The target is the ligand-binding domain of an AsnC/Lrp-type transcription regulator from a Thorarchaeota archaeon, a family of proteins best known for controlling genes in response to small molecules such as amino acids. Its sequence: MSMPIVFVGIKTHPGQSDAVRDALSSREEVRSICKLYAGQYDVVMVIEVPSLEKYHEFVACVLADHEGVIDFESFIAV

The site combines a strand running from Ile70 to Ile76, a helical face including Leu52, Tyr55, His56, Val59, Ala60 and Ala64, and nearby loop residues such as Gln40 and Asp65. It offers acidic side chains (Asp71, Glu73), exposed strand backbone and a greasy patch.

The binder is a nanobody, numbered here straight along the chain rather than by an antibody scheme. The starting design: QVQLQESGGGLVQAGGSLRLSCAASGRTFRAYIMGWFRQAPGKEREFVAAISRGGSRTNYADSVKGRFTISRDNAKNTVYLQMNSLKPEDTAVYYCAAGLFSVYSRDYDYWGQGTQVTVSS

Computed backbone of the complex, before any changes:
């Protein structure tokens, strides 16, 4: 069974993109992560979670509370 | 889980303004994309507006763009819909909804009970 793969675009506070990328890169859920040079997002990552319930927990506990994160949006892959 | 309660509905003259509020309780409000939908009698529920978790992105239905503004206050766990230049066709029950993906998603997980907006000519 393949696990859900979710693309996440993150907008960070000015000067915080390195810190956010570094903090998130250590998470087991994160398959890849990089800074974006320009555009609406500062960091993009691909996460793999065992279920949508675990996706919700990751969002609520990791992304929503991160000081360096202004906003984020997610796109689930099928 | 999150519980949503809309308020601020009522009767207003065409051309008037009204502000709807939606209070959230339960799990962390700032984790959710917030949206407004509406349903007129005999019609299907339709999308009105959505706002991202941090408020940096919004999406509006074409029929309300330029007249309605969605906003949120994460400190008060509240989302708002400012409705200006109201028309009789805006008459509907307005629903607040919470979701987990993007402002372009139509799939929302939690819904309020609705508040009636009636626009008289």
């Amino acid at each position: 069974m393949s696990m859900p793969i979710v693309f996440v675009g993150i907008k960070t506070h000015p000067g915080q993109s390195d810190a956010v990328r570094d903090a998130l890169s250590s998470r087991e859920e994160v398959r890849s992560i990089c800074k974006l040079y320009a555009g609406q997002y500062d960091v993009v990552m691909v996460i793999e979670v065992p279920s949508l319930e675990k996706y919700h927990e990751f969002v609520a506990c990791v992304l929503a509370d991160h000081e360096g994160v202004i906003d984020f949006e997610s796109f689930i892959a099928v | 889980q999150v519980q949503l309660q809309e308020s601020g509905g009522g009767l207003v003259q065409a051309g008037g303004s009204l502000r709807l509020s939606c209070a959230a309780s339960g799990r962390t409000f700032r984790a959710y994309i917030m949206g407004w939908f509406r349903q007129a009698p005999g019609k299907e529920r339709e999308f009105v507006a959505a706002i991202s978790r941090g408020g940096s992105r919004t999406n509006y239905a074409d029929s309300v763009k330029g007249r309605f503004t969605i906003s949120r206050d994460n400190a008060k766990n509240t989302v708002y819909l400012q409705m200006n230049s109201l028309k009789p066709e805006d008459t509907a029950v307005y629903y607040c909804a919470a979701g987990l993906f993007s402002v372009y998603s139509r799939d929302y997980d939690y819904w309020g009970q609705g508040t009636q907006v009636t626009v008289s000519s």

In its model, the first loop (CDR1) placed Arg30 by target Ala64 and Asp65. The second (CDR2, residues 52 to 57) surrounded target Asp71 and reached Phe72, Gln40 and Glu73. The third (CDR3, residues 100 to 103) lay along target Ser74 and Glu73, with Phe101 against Tyr55 and Ile76. All of this is computed: both the complexes and the verdicts on binding come from modelling, and nothing was measured at the bench.

Each trial below was compared with the template, meaning the best design so far.

## Trial 1: R53M/G54K

The model suggested that R53M/G54K left affinity for the target far lower than before, so the template stayed as it was. Arg53, in CDR2, had used its side chain to hydrogen-bond the backbone of target Phe72, and its own backbone and that of Gly54 both bonded to Asp71. Neither new side chain settled into a reliable position. Methionine cannot replace arginine's charged, hydrogen-bonding group, which may be part of the problem, but the two edits can't be separated.

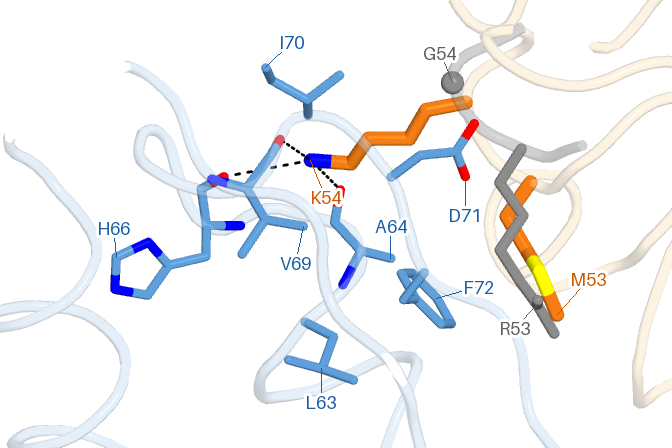
Close-up of R53M/G54K, with old side chains in gray, new ones in orange and target residues including Ala64, Ile70, Asp71 and Phe72 in blue. Only one of the repeated predictions is pictured each time, with dashes for its possible hydrogen bonds; a bond that most other predictions lack is treated as absent in the text.

## Trial 2: R30K

Assuming the binder acquired R30K, the complex was predicted to be about as stable as before, and the edit was not carried forward. Arg30, in CDR1, had bonded to the backbone of target Ala64 and formed a salt bridge with Asp65. Lysine kept the first bond and rested against Ala64, but the salt bridge was gone. That bridge probably contributed little to the prediction.

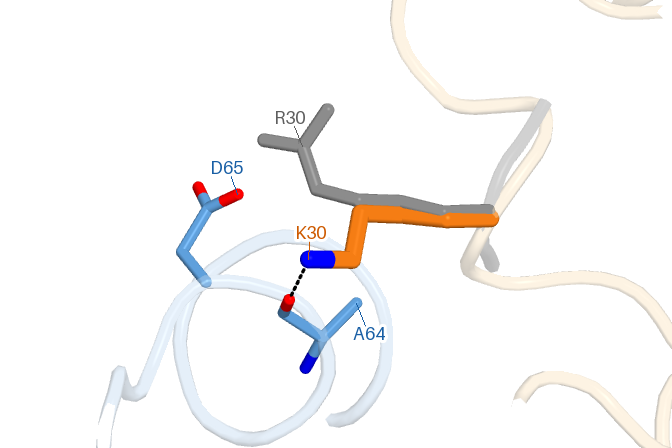
Close-up of R30K beside target residues Ala64 and Asp65.

## Trial 3: R53K/F101W

Due to R53K/F101W, the interaction was predicted to be undermined, and the template was kept. Lys53 still touched Phe72 and kept its backbone bond to Asp71, but lost the side-chain bond to the Phe72 backbone. In CDR3, Trp101 held the backbone pairing with target Ser74 and touched more of the greasy patch, adding Val6 and Leu52. The lost bond at 53 may have outweighed that gain, though the pair alone can't show it.

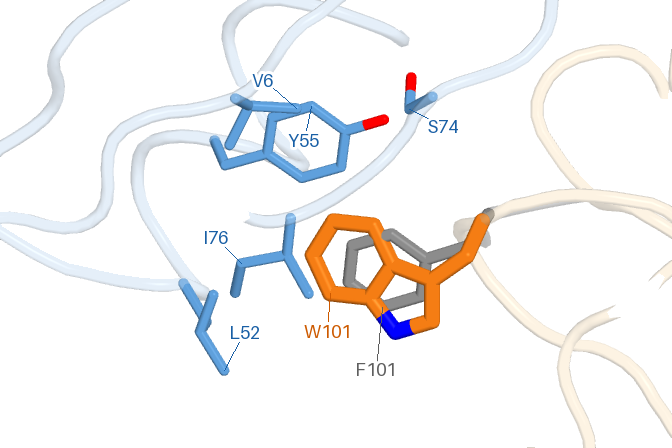
Close-up of the F101W part of the pair, with target residues Val6, Leu52, Tyr55, Ser74 and Ile76.

## Trial 4: S102N

The S102N variant was thought to leave this binder better able to bind the target, and it became the new template. Ser102, in CDR3, had sat against target Glu73 and Phe75. Asn102 kept both contacts and added a side-chain hydrogen bond to the backbone of Ser74. The likely reason is that asparagine is polar like serine but longer, so it could reach that extra partner.

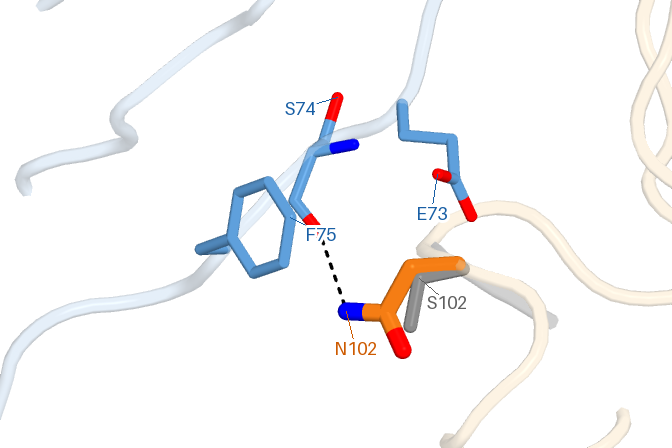
Close-up of S102N with target residues Glu73, Ser74 and Phe75.

## Trial 5: G55P

G55P was likely a wash by the model's reckoning, and the template did not change. Gly55, in CDR2, had given Asp71 a backbone hydrogen bond. Pro55 lost it and made only glancing contact with that residue. Since several neighboring CDR2 residues also bonded to Asp71, this one bond may have been dispensable.

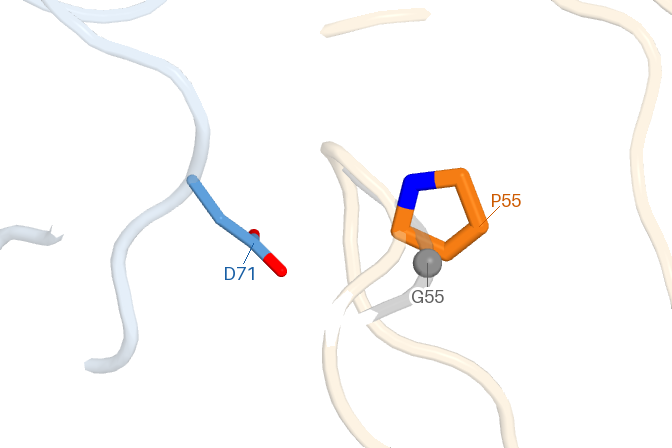
Close-up of G55P next to target residue Asp71.

## Trial 6: G54F

Log: mut=G54F vs ref=the template -> predicted far worse. The edit was dropped. Gly54 had bonded to Asp71 through its backbone, with no side chain to accommodate. Phe54 had no dependable position in the model, so its contacts can't be read. Sheer bulk at a spot previously filled by glycine is a reasonable suspicion.

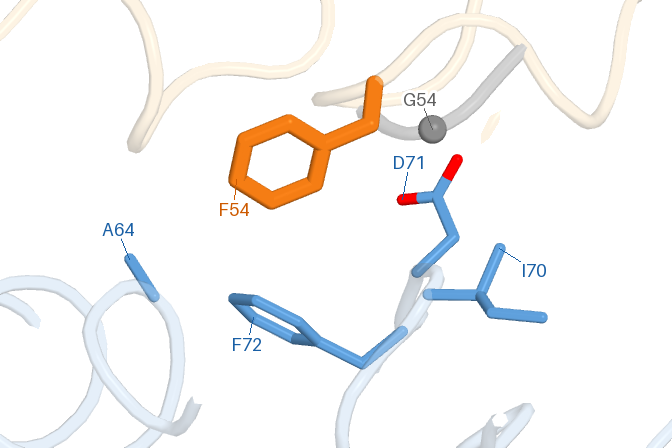
Close-up of G54F, with target residues Ala64, Ile70, Asp71 and Phe72.

## Trial 7: I33R

The model suggested that I33R left affinity for the target far lower than before, and the template stood. Ile33, in CDR1, had only brushed target Phe72 and Glu73, and Arg33 made no steady contact at all. The larger changes were elsewhere. The binder's Arg27 gained a salt bridge with target Glu53, Thr28 met Ala60 and Phe101 met Val6, but CDR3 lost two backbone bonds, from Phe101 to Ser74 and from Val103 to Glu73. Swapping a greasy side chain for a long, charged one probably disturbed how the binder sat.

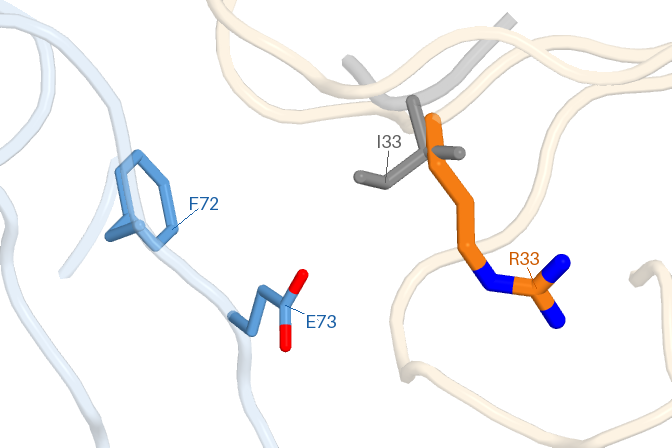
Close-up of I33R with target residues Phe72 and Glu73.

## Trial 8: V103W

Assuming the binder acquired V103W, the complex was predicted to be far less stable, so the template was retained. Val103, at the end of the CDR3 contact stretch, had held Glu73 with a backbone bond. Trp103 only grazed that residue, and the neighboring Phe101 lost its backbone pairing with Ser74 while gaining contact with Leu52. Tryptophan's size may have pushed the loop off the strand.

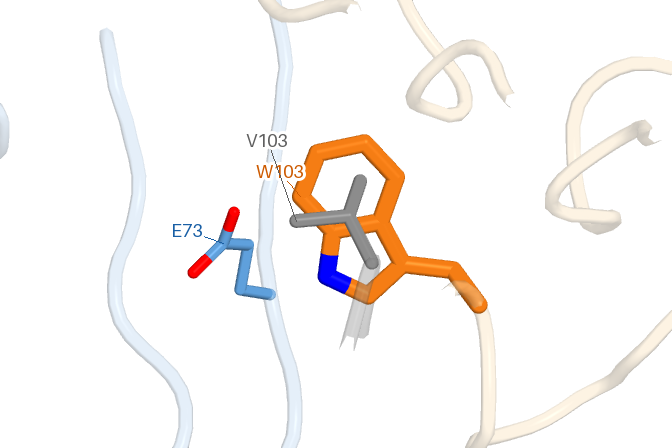
Close-up of V103W at target residue Glu73.

## Trial 9: F101R

Due to F101R, the interaction was predicted to be severely undermined, and the edit was not kept. Phe101 had rested on target Tyr55 and Ile76 while its backbone paired with Ser74. Arg101 kept the pairing and the Ile76 contact but lost Tyr55. A charged side chain is a poor match for such a greasy patch, which likely explains the drop.

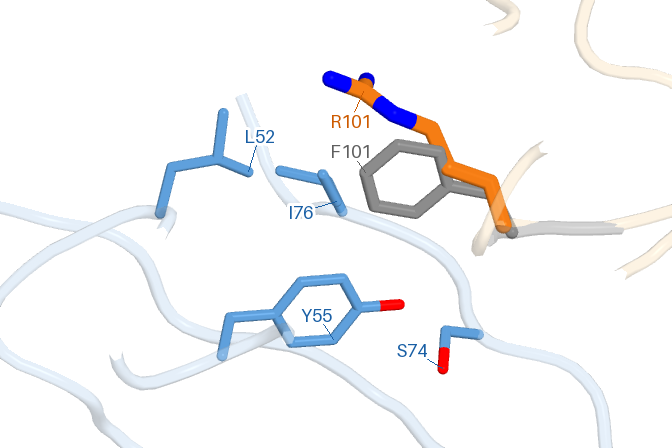
Close-up of F101R with target residues Leu52, Tyr55, Ser74 and Ile76.

## Trial 10: R57V/N102D

The R57V/N102D variant was thought to leave this binder far less able to bind the target, and the template was unchanged. Arg57, in CDR2, had formed a salt bridge with Glu73 and a hydrogen bond with Gln40, whereas Val57 touched both only lightly. Asp102 kept its contacts with Glu73 and Phe75 but lost the bond to the Ser74 backbone. Both edits made the binder less suited to Glu73's negative charge, one by removing a positive charge and the other by adding a negative one. Their shares of the loss are unknown.

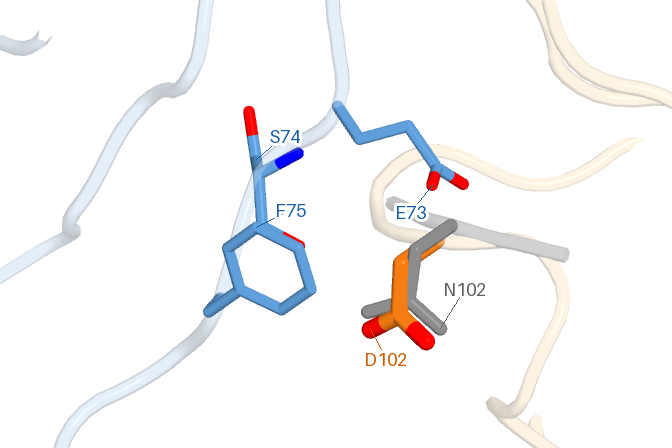
Close-up of the N102D part of the pair, with target residues Glu73, Ser74 and Phe75.

## Trial 11: S52H

S52H was likely a major setback, according to the prediction, and it went no further. Ser52, in CDR2, had hydrogen-bonded to target Asp71. His52 could not be placed with any certainty, so the contacts don't explain the result. The much larger side chain may simply have fitted badly.

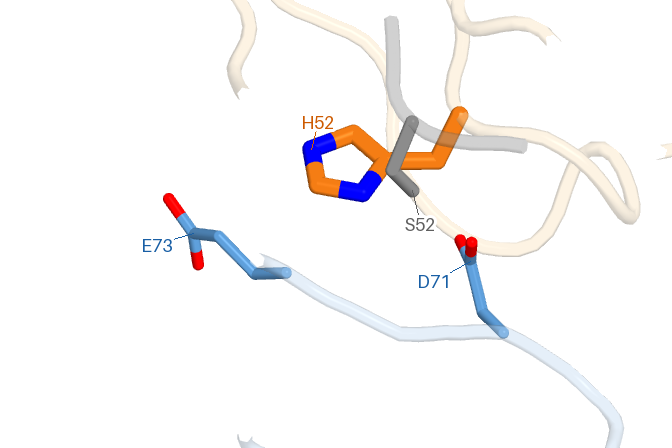
Close-up of S52H with target residues Asp71 and Glu73.

## Trial 12: S52I/F101Y

Log: mut=S52I/F101Y vs ref=the template -> predicted far worse. The template held. Ser52's bond to Asp71 and Phe101's contacts with Tyr55 and Ile76 were the features at stake, but neither new side chain had a trustworthy position. Isoleucine can't hydrogen-bond through its side chain as serine did, which may have hurt. How much Tyr101 mattered can't be told.

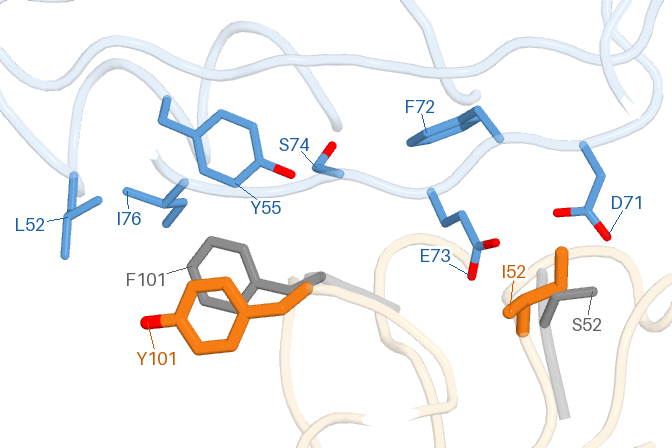
Close-up of S52I/F101Y with target residues including Tyr55, Asp71, Ser74 and Ile76.

## Trial 13: N102T

The model suggested that N102T left affinity for the target far lower than before, and Asn102 stayed in the template. Thr102 still lay against Glu73 and Phe75, but the side-chain bond to the Ser74 backbone disappeared. That loss probably contributed. It doesn't fully account for so large a drop, since the original serine had lacked the bond too.

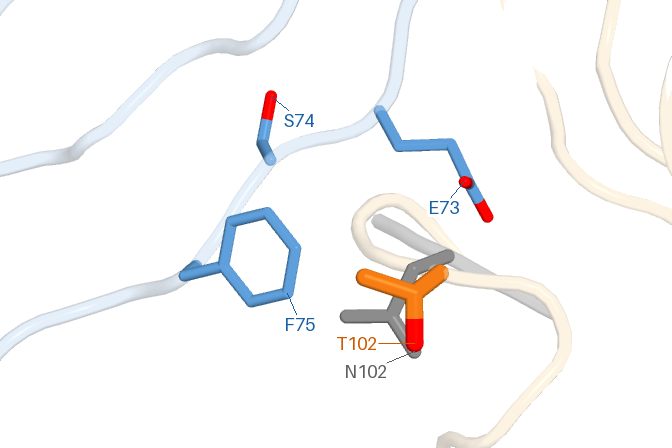
Close-up of N102T with target residues Glu73, Ser74 and Phe75.

## Trial 14: F101W

Assuming the binder acquired F101W, the complex was predicted to be more stable, and the edit entered the template. Trp101 kept the backbone pairing with Ser74 and the contacts with Tyr55 and Ile76, then added Val6, Leu52 and the Ser74 side of the patch. A larger aromatic surface likely suited this greasy area. The same edit had fared worse alongside R53K, which casts suspicion on Lys53, although residue 102 also differed then.

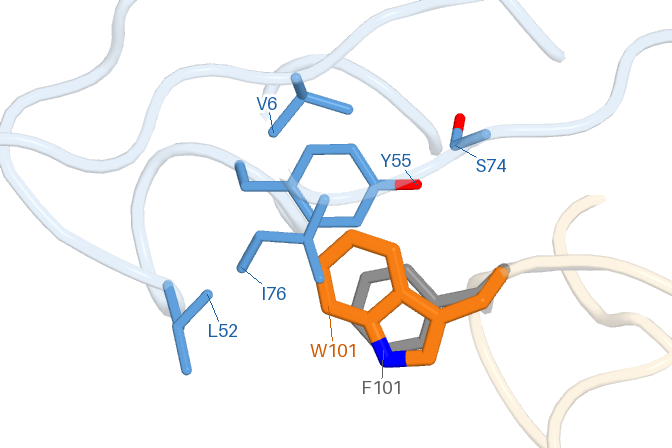
Close-up of F101W with target residues Val6, Leu52, Tyr55, Ser74 and Ile76.

## Trial 15: N102G

Due to N102G, the interaction was predicted to be badly undermined, and the template remained. Gly102 made only faint contact with Glu73 and Ser74, giving up Phe75 and the bond to the Ser74 backbone. The binder's Arg57 also lost its packing against Gln40. With no side chain, glycine had nothing to replace what asparagine had supplied.

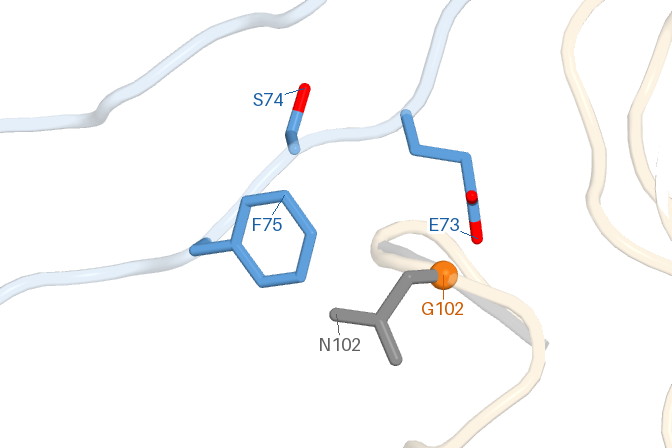
Close-up of N102G with target residues Glu73, Ser74 and Phe75.

## Trial 16: I33V/W101L

The I33V/W101L variant was thought to leave this binder far less able to bind the target, so neither edit was adopted. Leu101 kept the backbone pairing with Ser74 and touched Ile76, but lost Val6, Leu52 and Tyr55. Val33 made no steady contact, where Ile33 had made only a slight one. Leucine's smaller, non-aromatic side chain may be the main cause, but the pair was never split.

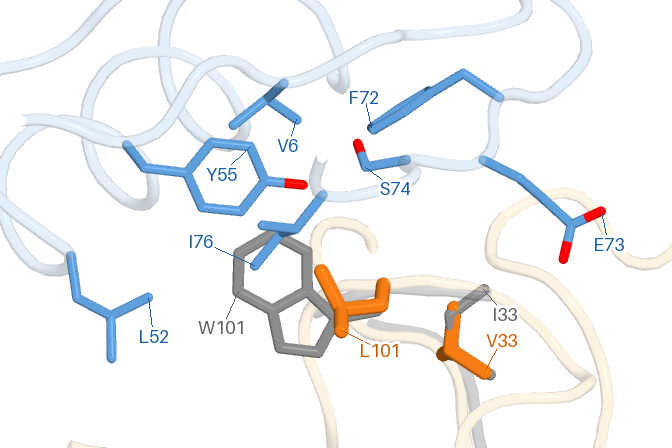
Close-up of I33V/W101L with target residues including Val6, Leu52, Tyr55, Phe72 and Ile76.

## Trial 17: N102Y

N102Y was likely a setback in the model's view, and the template kept Asn102. Tyr102 still met Glu73 and Phe75 but lost the side-chain bond to the Ser74 backbone, and Arg57 again lost its packing on Gln40. Extra aromatic surface apparently did not make up for the missing bond.

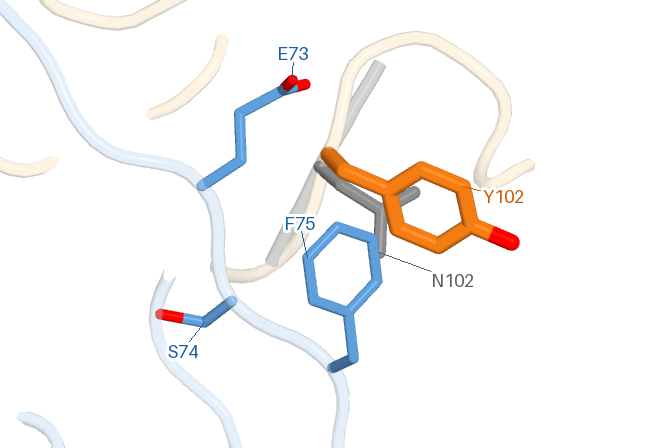
Close-up of N102Y with target residues Glu73, Ser74 and Phe75.

## Trial 18: G55A/L100Y

Log: mut=G55A/L100Y vs ref=the template -> predicted better. Both edits were carried forward. Ala55 preserved the backbone bond to Asp71. In CDR3, Tyr100 kept Leu100's backbone bond to Tyr55 and its contacts with Tyr55 and His56, and added Val59. In exchange, the binder's Arg27 and Tyr32 lost their contacts with His56. The larger aromatic ring at 100 may have helped, but the two edits were not tested apart.

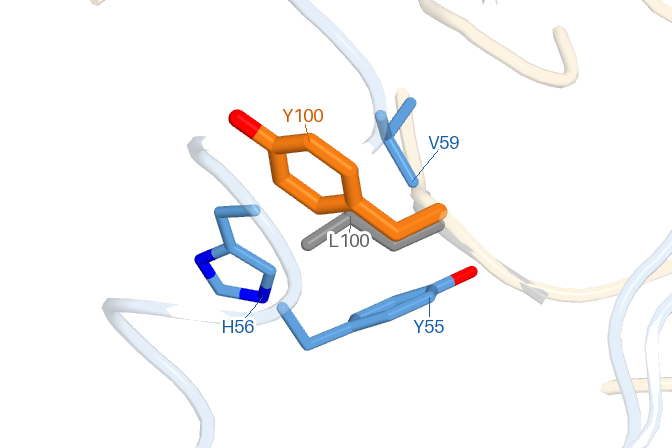
Close-up of the L100Y part of the pair, with target residues Tyr55, His56 and Val59.

## What this target wants from a binder

The best design overall was the one from the last trial, carrying S102N, F101W, G55A and L100Y, and it was predicted to bind far better than the start. Its sequence: QVQLQESGGGLVQAGGSLRLSCAASGRTFRAYIMGWFRQAPGKEREFVAAISRGASRTNYADSVKGRFTISRDNAKNTVYLQMNSLKPEDTAVYYCAAGYWNVYSRDYDYWGQGTQVTVSS

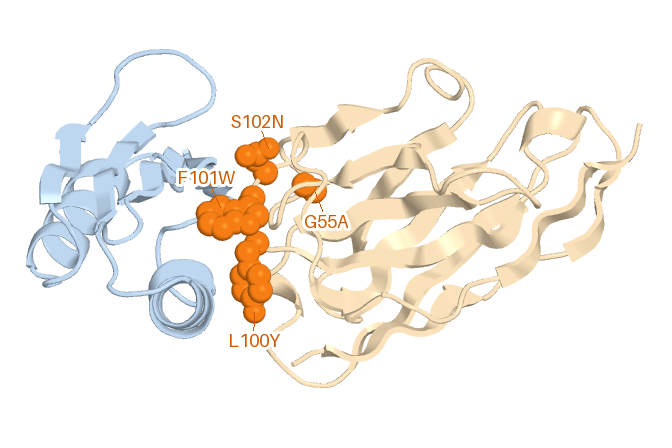
The whole final complex, with the target in pale blue, the binder in pale orange and the side chains that differ from the start as orange spheres.

The predictions favor a broad aromatic side chain at 101, over the greasy patch formed by Val6, Leu52, Tyr55 and Ile76. Tryptophan did better than phenylalanine, and arginine did far worse. Leucine and tyrosine appeared only in failing pairs, so the case against them is weaker.

At 102, they favor asparagine, which touched Glu73 and Phe75 while bonding to the Ser74 backbone. Serine, threonine, glycine and tyrosine all ranked lower, and aspartate did too, though in a pair.

Around Asp71, they favor a compact CDR2: serine at 52 and glycine at 54, with bulky replacements avoided. Position 55 looked more tolerant, with proline neutral and alanine acceptable beside L100Y. Arginine is the safer choice at 53, for its bond to the Phe72 backbone, and at 57, for its salt bridge with Glu73, but both were changed only in pairs. At 30, lysine served about as well as arginine.

Finally, the predictions favor leaving Ile33 and Val103 alone. Both made modest contacts, yet a large replacement at either one cost the CDR3 backbone bonds along the strand. A tyrosine at 100 looks promising against Tyr55, His56 and Val59, with its own share of the gain still unproven.